Engineer: The target is a DUF1400 domain-containing protein from Thermostichus lividus, possibly just one domain of it: MLSSVLVTIGAIAPGLAAETLNLVFGAQSQQGIQIPVADLRAYAETGTASGNLKLMLSMATPEQQAEFRQLLSLPFPVTAEQLQTLASNNKGEDLLKAVAAATLRPDSEGIAALKTAMMKGLEAEGGLTLLAFLDAYPESTMTIDIMQMQAILEANKPLMEQYLSRQQQPAN

The starting binder is a nanobody, numbered sequentially along its chain: QVQLQESGGGLVQAGGSLRLSCAASGNTSSIILMGWYRQAPGKEREFVAGIIAVYTGYADSVKGRFTISRDNAKNTVYLQMNSLKPEDTAVYYCAASVKLFGPLYWGQGTQVTVSS

In silico complex, binder last:
């Protein structure tokens, strides 16, 4: 158990979890695409999409829909040790700042929320997936600016390709 | 594989209008996100407008003047640019993605020049 990390983050309010994923299209967009986390979970579990999730997926082929469904349950390749290292070096801190900015919370509270979600989400059965992250995110709404997130993924292509290659490899 | 081809750039007077088109070819049925970026000389490429399904978004500098639209049957995205200003002068790039969180495909760009 990594209880020393939990003590370090102990100022986080108990009982909060994201209920809504809010996707905005550009940092200046006032309106977002709000997707209940329950709808994401139902889609992951049953393959049935509803609400705004269904509308977004309407542009996707059946194969793309299946890939996204699998991605919802694909654990990020991170350990508790790597998360502590990320918190303690400049390279990791720069990445956290970029991701926090993409959640429209570029301040210390936004960074702390990400650290909390990663540490608590890593304890979930099945590892740190997007759904586990959302369940551990200490606000009722998690906002993601799609365009800033795309920029982060472009800047980190080798890491992203490594993560996604795990989805295609069969477990033995 | 997706290929993007911009068209409709050119020289226009301030206050004028221009319509850019971006035609996608290749595996176009898989495109879920399209958008426009621009790059002025000596500056970073910046977001202009984007569209996913029925949702659109705009940079503050173009909001109210530019309109993005998409014809899914033709796999084409448009950028209607009204009330053009000299600061809109840039190379405009079309971008597309087949994943919400994945690599972007880029066009080669089309020059827009707004004279005073």
């Amino acid at each position: 158990m990594l209880s020393s990390v939990l003590v370090t983050i102990g100022a986080i309010a108990p009982g909060l979890a994201a209920e809504t994923l809010n996707l905005v299209f550009g940092a200046q967009s006032q309106q977002g695409i709000q997707i209940p986390v329950a709808d994401l979970r139902a889609y992951a579990e049953t393959g049935t999409a509803s609400g705004n999730l269904k509308l977004m997926l309407s542009m996707a082929t059946p194969e793309q829909q299946a890939e996204f469904r699998q991605l919802l349950s694909l654990p990020f390749p991170v350990t508790a040790e790597q998360l502590q290292t990320l918190a303690s070096n400049n390279k990791g801190e720069d990445l956290l700042k970029a991701v926090a900015a993409a959640t429209l919370r570029p301040d210390s509270e936004g960074i702390a929320a990400l650290k909390t979600a990663m540490m608590k989400g890593l304890e979930a059965e099945g590892g740190l997936t997007l759904l586990a992250f959302l369940d551990a995110y200490p606000e009722s709404t998690m906002t993601i600016d799609i365009m800033q997130m795309q920029a982060i993924l472009e800047a980190n292509k080798p890491l992203m390709e490594q993560y996604l290659s795990r989805q295609q490899q069969p477990a033995n | 594989q997706v290929q993007l081809q911009e068209s409709g750039g050119g020289l226009v007077q301030a206050g004028g209008s221009l319509r850019l088109s971006c035609a996608a070819s290749g595996n176009t049925s898989s495109i879920i996100l399209m958008g426009w970026y621009r790059q002025a000389p000596g500056k970073e490429r910046e977001f202009v407008a984007g569209i996913i399904a029925v949702y659109t978004g705009y940079a503050d500098s173009v909001k109210g003047r530019f309109t993005i639209s998409r014809d899914n049957a033709k796999n084409t995205v448009y950028l209607q640019m009204n009330s053009l200003k000299p600061e809109d002068t840039a190379v405009y790039y079309c971008a597309a993605s087949v994943k919400l969180f994945g690599p972007l495909y880029w066009g080669q760009g089309t020059q827009v020049t707004v004279s005073s």

Where does it sit?

Analyst: On a largely helical site including target M56, M59, Q64, I146 and Q150, with F25 from a loop and I33 from a strand. Every structure and outcome here is a computational prediction, not an assay result.

Engineer: The first round changes I to F at position 52 in CDR2 and L to G at 100 in CDR3. I52 rests against target F25, while L100 contacts target M56 and I146. What's the pair likely to do to binding?

Analyst: Likely diminish it. No reliable pose emerges. Glycine removes a hydrophobic side chain and phenylalanine may crowd its neighbor, but either could be responsible.

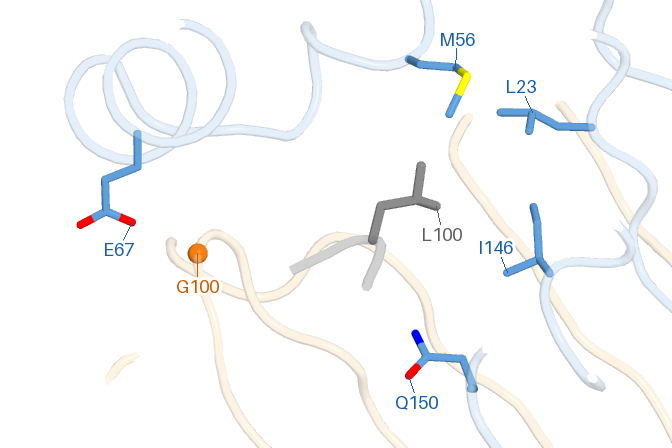
L100G near target M56, I146 and Q150, with the old side chain gray, the new one orange and target residues blue. The close-ups each come from a single predicted structure, whose polar contacts are dashed; a bond that most other predictions lack is treated as absent in the text.

Engineer: Take I to L at position 51 and P to N at 103. The originals only graze target F25 and E154, respectively. Is binding tightened or loosened?

Analyst: Loosened, by the look of it, and the binder's placement becomes uncertain. Such faint contacts don't explain that, though proline may help shape CDR3.

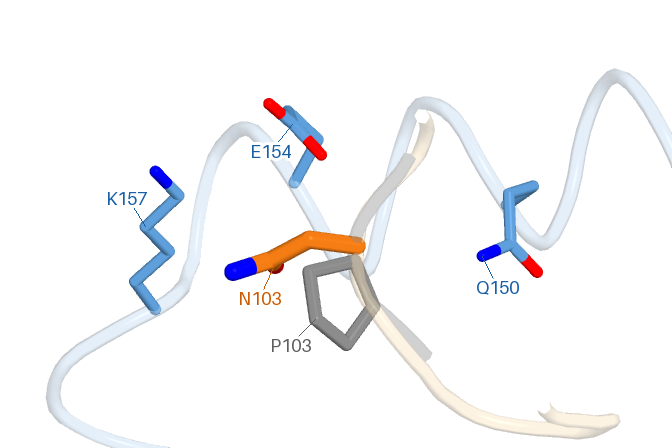
P103N near target Q150, E154 and K157.

Engineer: Binder Y55, in CDR2, lies against target I33 and hydrogen-bonds to target N52. Would Y to N at position 55 hurt how it sticks?

Analyst: Yes, it's predicted to hurt badly, leaving no dependable pose. Asparagine can hydrogen-bond, but probably lacks the reach and surface to replace the ring.

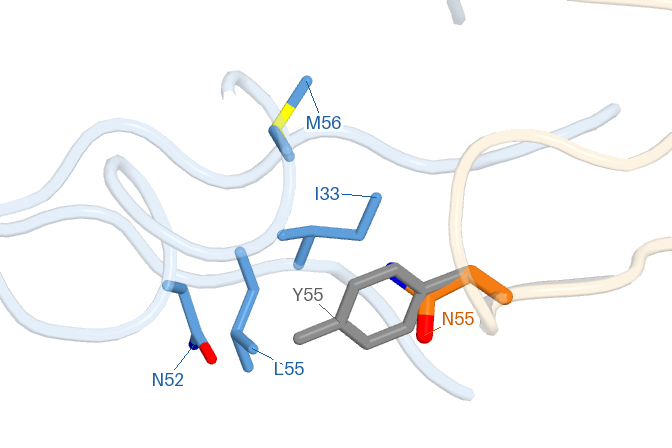
Y55N near target I33, N52, L55 and M56.

Engineer: Binder L33, in CDR1, contacts target F25. With L to M at position 33, is the variant expected to keep, gain or lose binding?

Analyst: Likely to lose binding, with no clear docking. Both residues are hydrophobic, so leucine's branched shape may be what suits this spot.

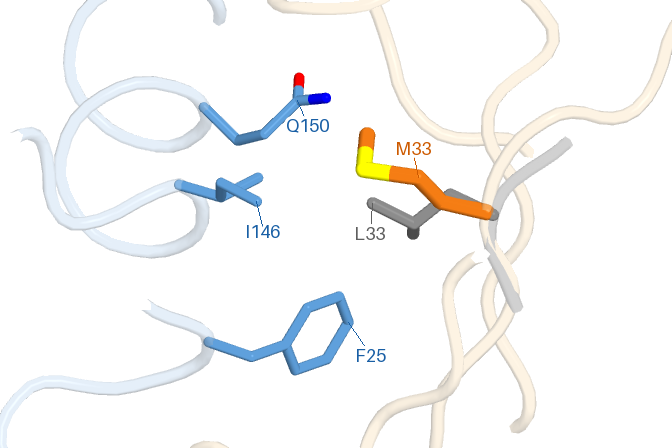
L33M near target F25, I146 and Q150.

Engineer: Next come S to Q at position 29 in CDR1 and A to S at 59. S29 brushes target M59, T61 and Q64, while binder A59 has no lasting contact. What are they likely to do to binding?

Analyst: Likely nothing, so the parent sequence stays. Q29 only skims target M59 and T61, and binder S59 makes no steady contact either. Binder K63 loses its hydrogen bond to the target Q28 backbone, apparently at little cost.

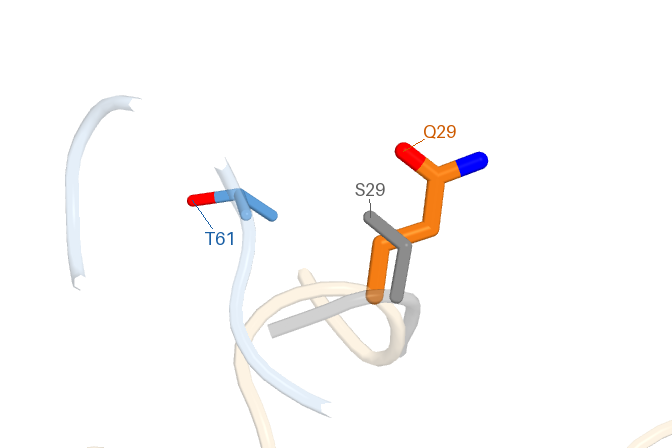
S29Q near target T61.

Engineer: With Y to W at position 55, replacing the tyrosine that meets target I33 and N52, is binding tightened or loosened?

Analyst: Greatly tightened, by the look of it, and this becomes the parent sequence. The hydrogen bond goes, but tryptophan covers target I33, N52, L55 and M56. Burying more of this mostly hydrophobic patch seems worth more than that bond.

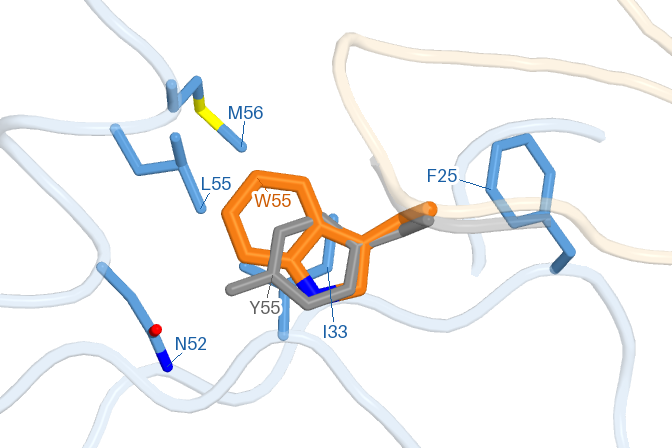
Y55W near target F25, I33, N52, L55 and M56.

Engineer: Binder S29 now just grazes target M59 and T61. Would S to M at position 29 hurt binding?

Analyst: No, it should help, actually, and it's carried forward. M29 settles against target Q64. Binder S30 gains a hydrogen bond to the target M59 backbone, and binder L33 and F101 reach target Q150 and L23, though L100 loses target I146. Since glutamine brought no apparent gain, nonpolar character may matter as well as length.

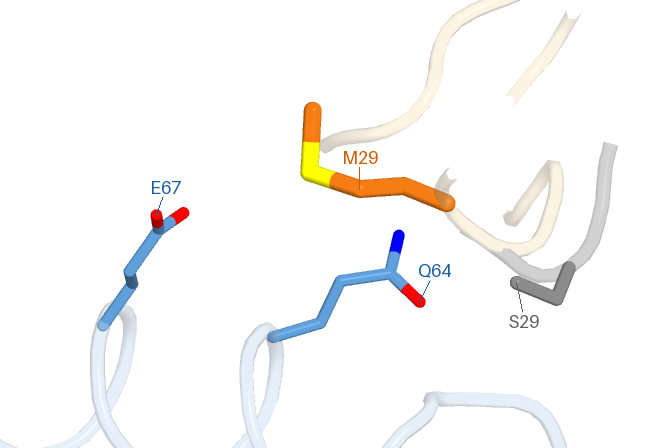
S29M near target Q64 and E67.

Engineer: Consider M to S at position 29 with I to N at 32. M29 leans on target Q64, and I32 on target M59 and A60. Is this variant expected to keep, gain or lose binding?

Analyst: Likely to lose a great deal, and no convincing pose remains. Two hydrophobic CDR1 contacts turn polar together, so this round can't divide the blame.

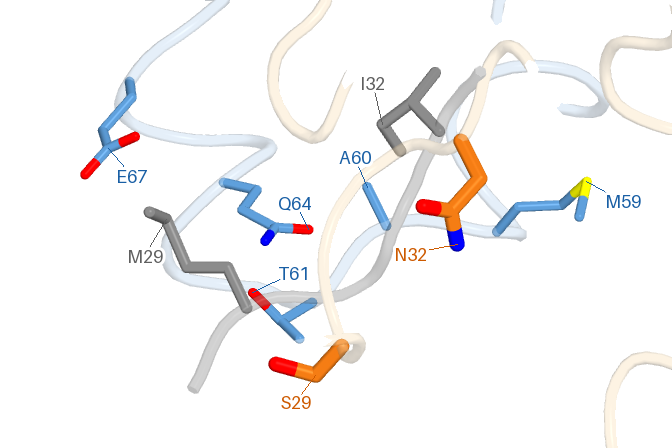
I32N and M29S near target M59, A60, T61 and Q64.

Engineer: Binder L104, in CDR3, lies along target Q150 and E154. What's L to H at position 104 likely to do to binding?

Analyst: Likely diminish it sharply. Histidine hydrogen-bonds to Q150 but gives up the packing, and over in CDR1, M29, S30 and I32 all lose contacts. A rigid polar ring may fit poorly along those target side chains' carbon stems, shifting the whole binder.

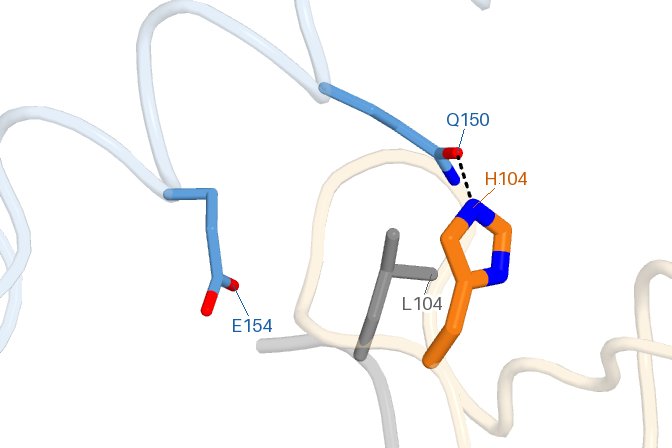
L104H near target Q150 and E154.

Engineer: With I to V at position 32, where isoleucine contacts target M59 and A60, is binding tightened or loosened?

Analyst: Much loosened, by the look of it. Valine only skims target A60 and Q64. Binder M29 loses target Q64 and F101 loses target L23, and the contacts gained elsewhere don't appear to compensate. One carbon fewer probably leaves CDR1 poorly seated.

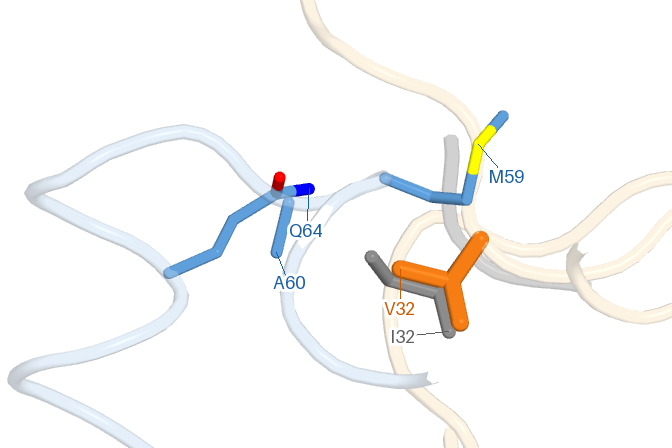
I32V near target M59, A60 and Q64.

Engineer: Now L to I at position 100 and L to M at 104. L100's backbone hydrogen-bonds to target Q150, and L104 rests on target Q150 and E154. Would these mutations hurt binding?

Analyst: No, they should help, and both join the parent sequence. I100 keeps that bond and recovers packing against target M56 and I146. M104 keeps leucine's contacts and adds a backbone hydrogen bond to E154, while binder L33 reaches target M147. Reshaping these side chains while keeping them hydrophobic may improve the fit, but neither can take the credit alone.

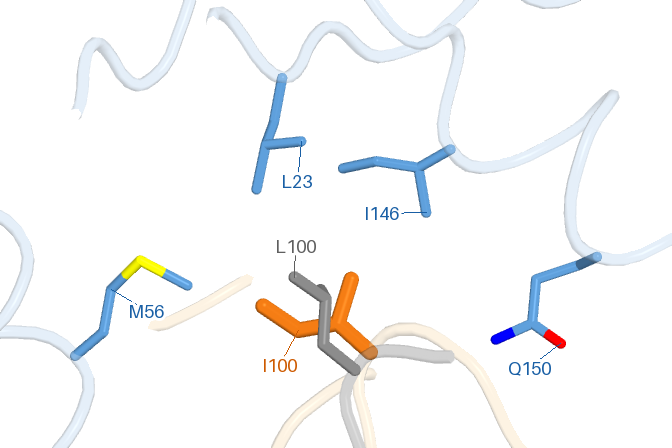
L100I near target L23, M56, I146 and Q150.

Engineer: Take M to T at position 29 and W to S at 55. M29 meets target Q64, and W55 spans target I33, N52, L55 and M56. Should the variant keep, gain or lose binding?

Analyst: Likely to lose heavily, with no trustworthy pose. Serine presumably leaves tryptophan's patch uncovered, echoing the asparagine result, though threonine may contribute too.

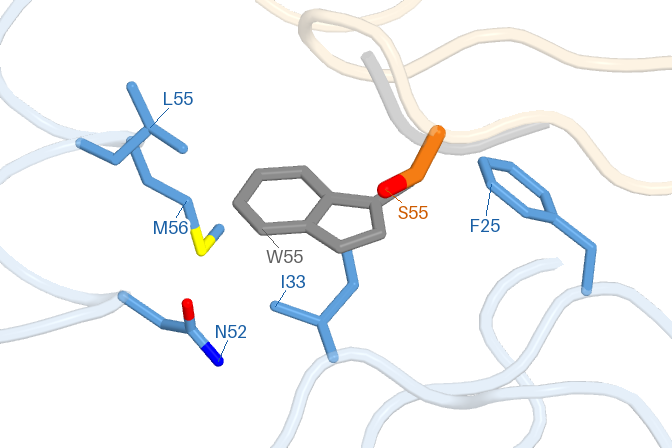
W55S near target F25, I33, N52, L55 and M56.

Engineer: What's M to S at position 29 likely to do by itself, replacing the side chain against target Q64?

Analyst: Likely diminish binding severely. Serine merely brushes target M59 and T61. Binder S30 loses its bond to the target M59 backbone, and M104 slips off target Q150. Methionine seems to steady the interface beyond its own contact, and its removal could account for much of the earlier paired losses at this position.

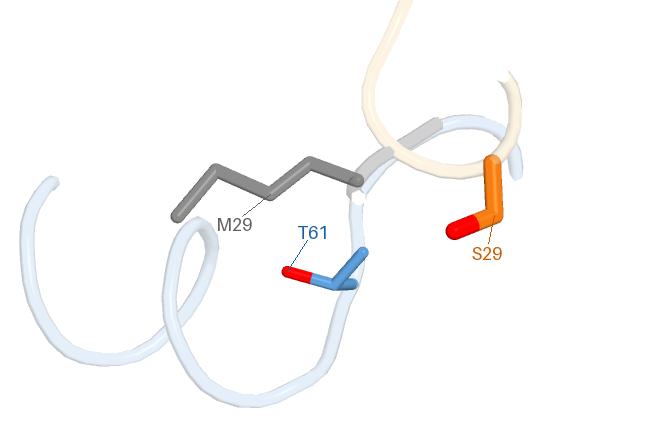
M29S near target T61.

Engineer: Next are I to K at position 52 and G to M at 102. Binder I52 contacts target F25, and G102 lightly touches target Q150, L153 and M160. Is binding tightened or loosened?

Analyst: Greatly loosened, by the look of it, with no settled placement. Lysine may bury a charge among hydrophobic residues, or methionine may crowd a spot that suits glycine.

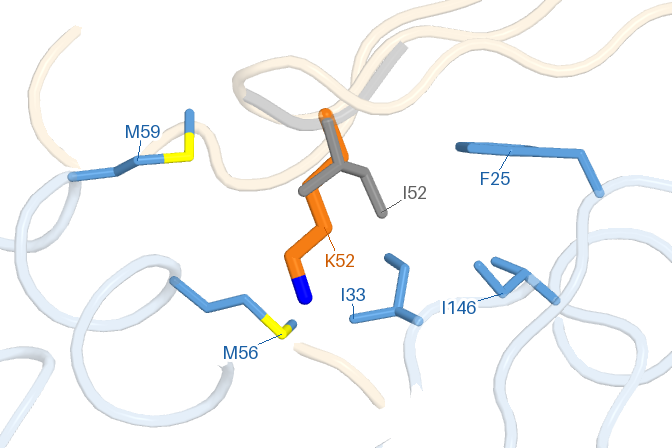
I52K near target F25, I33, M56, M59 and I146.

Engineer: Would I to L at position 31 with F to S at 101 hurt binding? I31 grazes target M59, while F101 nestles among target L23, I144, I146, M149 and L153.

Analyst: Yes, it's predicted to hurt badly, and the pose becomes unreliable. Emptying that hydrophobic pocket is the likelier cause, though the mutations aren't separated.

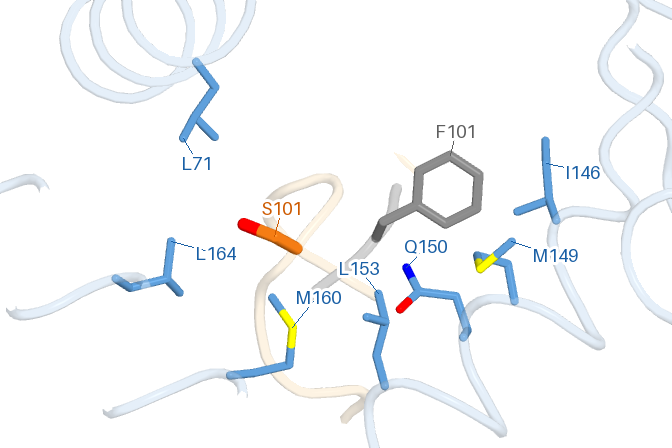
F101S near target I146, M149, L153, M160 and L164.

Engineer: Binder G57, in CDR2, makes only glancing contact with target F25 and Q30. With G to R at position 57, is it expected to keep, gain or lose binding?

Analyst: Likely to lose substantially, with no credible pose. There may be no room for arginine beside the target loop, or the binder's backbone may need glycine's flexibility.

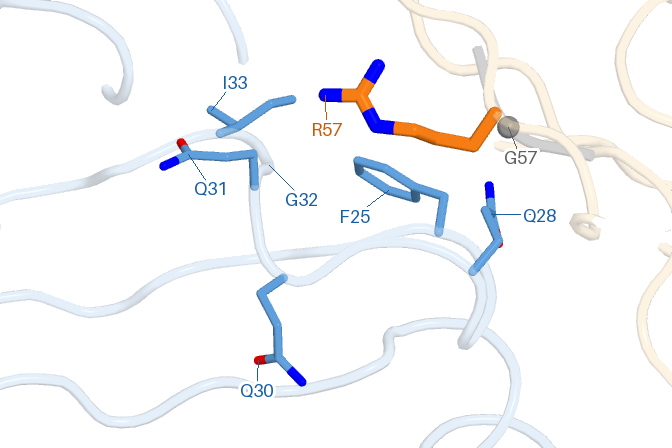
G57R near target F25, Q28, Q30 and I33.

Engineer: Which design comes out best overall?

Analyst: The one with S to M at position 29, Y to W at 55, L to I at 100 and L to M at 104. It's predicted to bind far better than the start, with a confidently modelled interface: QVQLQESGGGLVQAGGSLRLSCAASGNTMSIILMGWYRQAPGKEREFVAGIIAVWTGYADSVKGRFTISRDNAKNTVYLQMNSLKPEDTAVYYCAASVKIFGPMYWGQGTQVTVSS

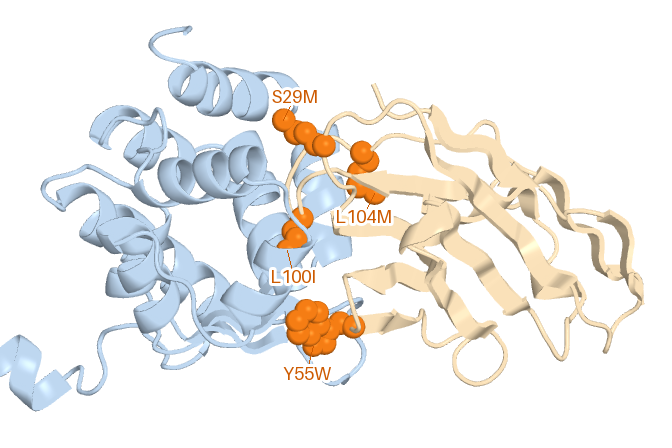
The whole final complex, with the target pale blue, the binder pale orange and side chains that differ from the start as orange spheres.

Engineer: So what does this target want from a binder?

Analyst: The predictions favor well-fitted hydrophobic side chains across all three CDRs. In CDR1, that means methionine at 29 against target Q64, isoleucine at 32 on target M59 and A60, and leucine at 33 by target F25. In CDR2, they favor tryptophan at 55 over target I33, L55 and M56, with isoleucine retained at 52. In CDR3, F101 fills the hydrophobic pocket, while I100 and M104, favored as a pair, combine packing with backbone hydrogen bonds to target Q150 and E154.

They argue against small polar residues at binder positions 29 and 55, histidine at 104 and arginine in place of G57. Even conservative swaps, such as valine at 32 or methionine at 33, are predicted to weaken binding, so shape appears to matter alongside hydrophobicity.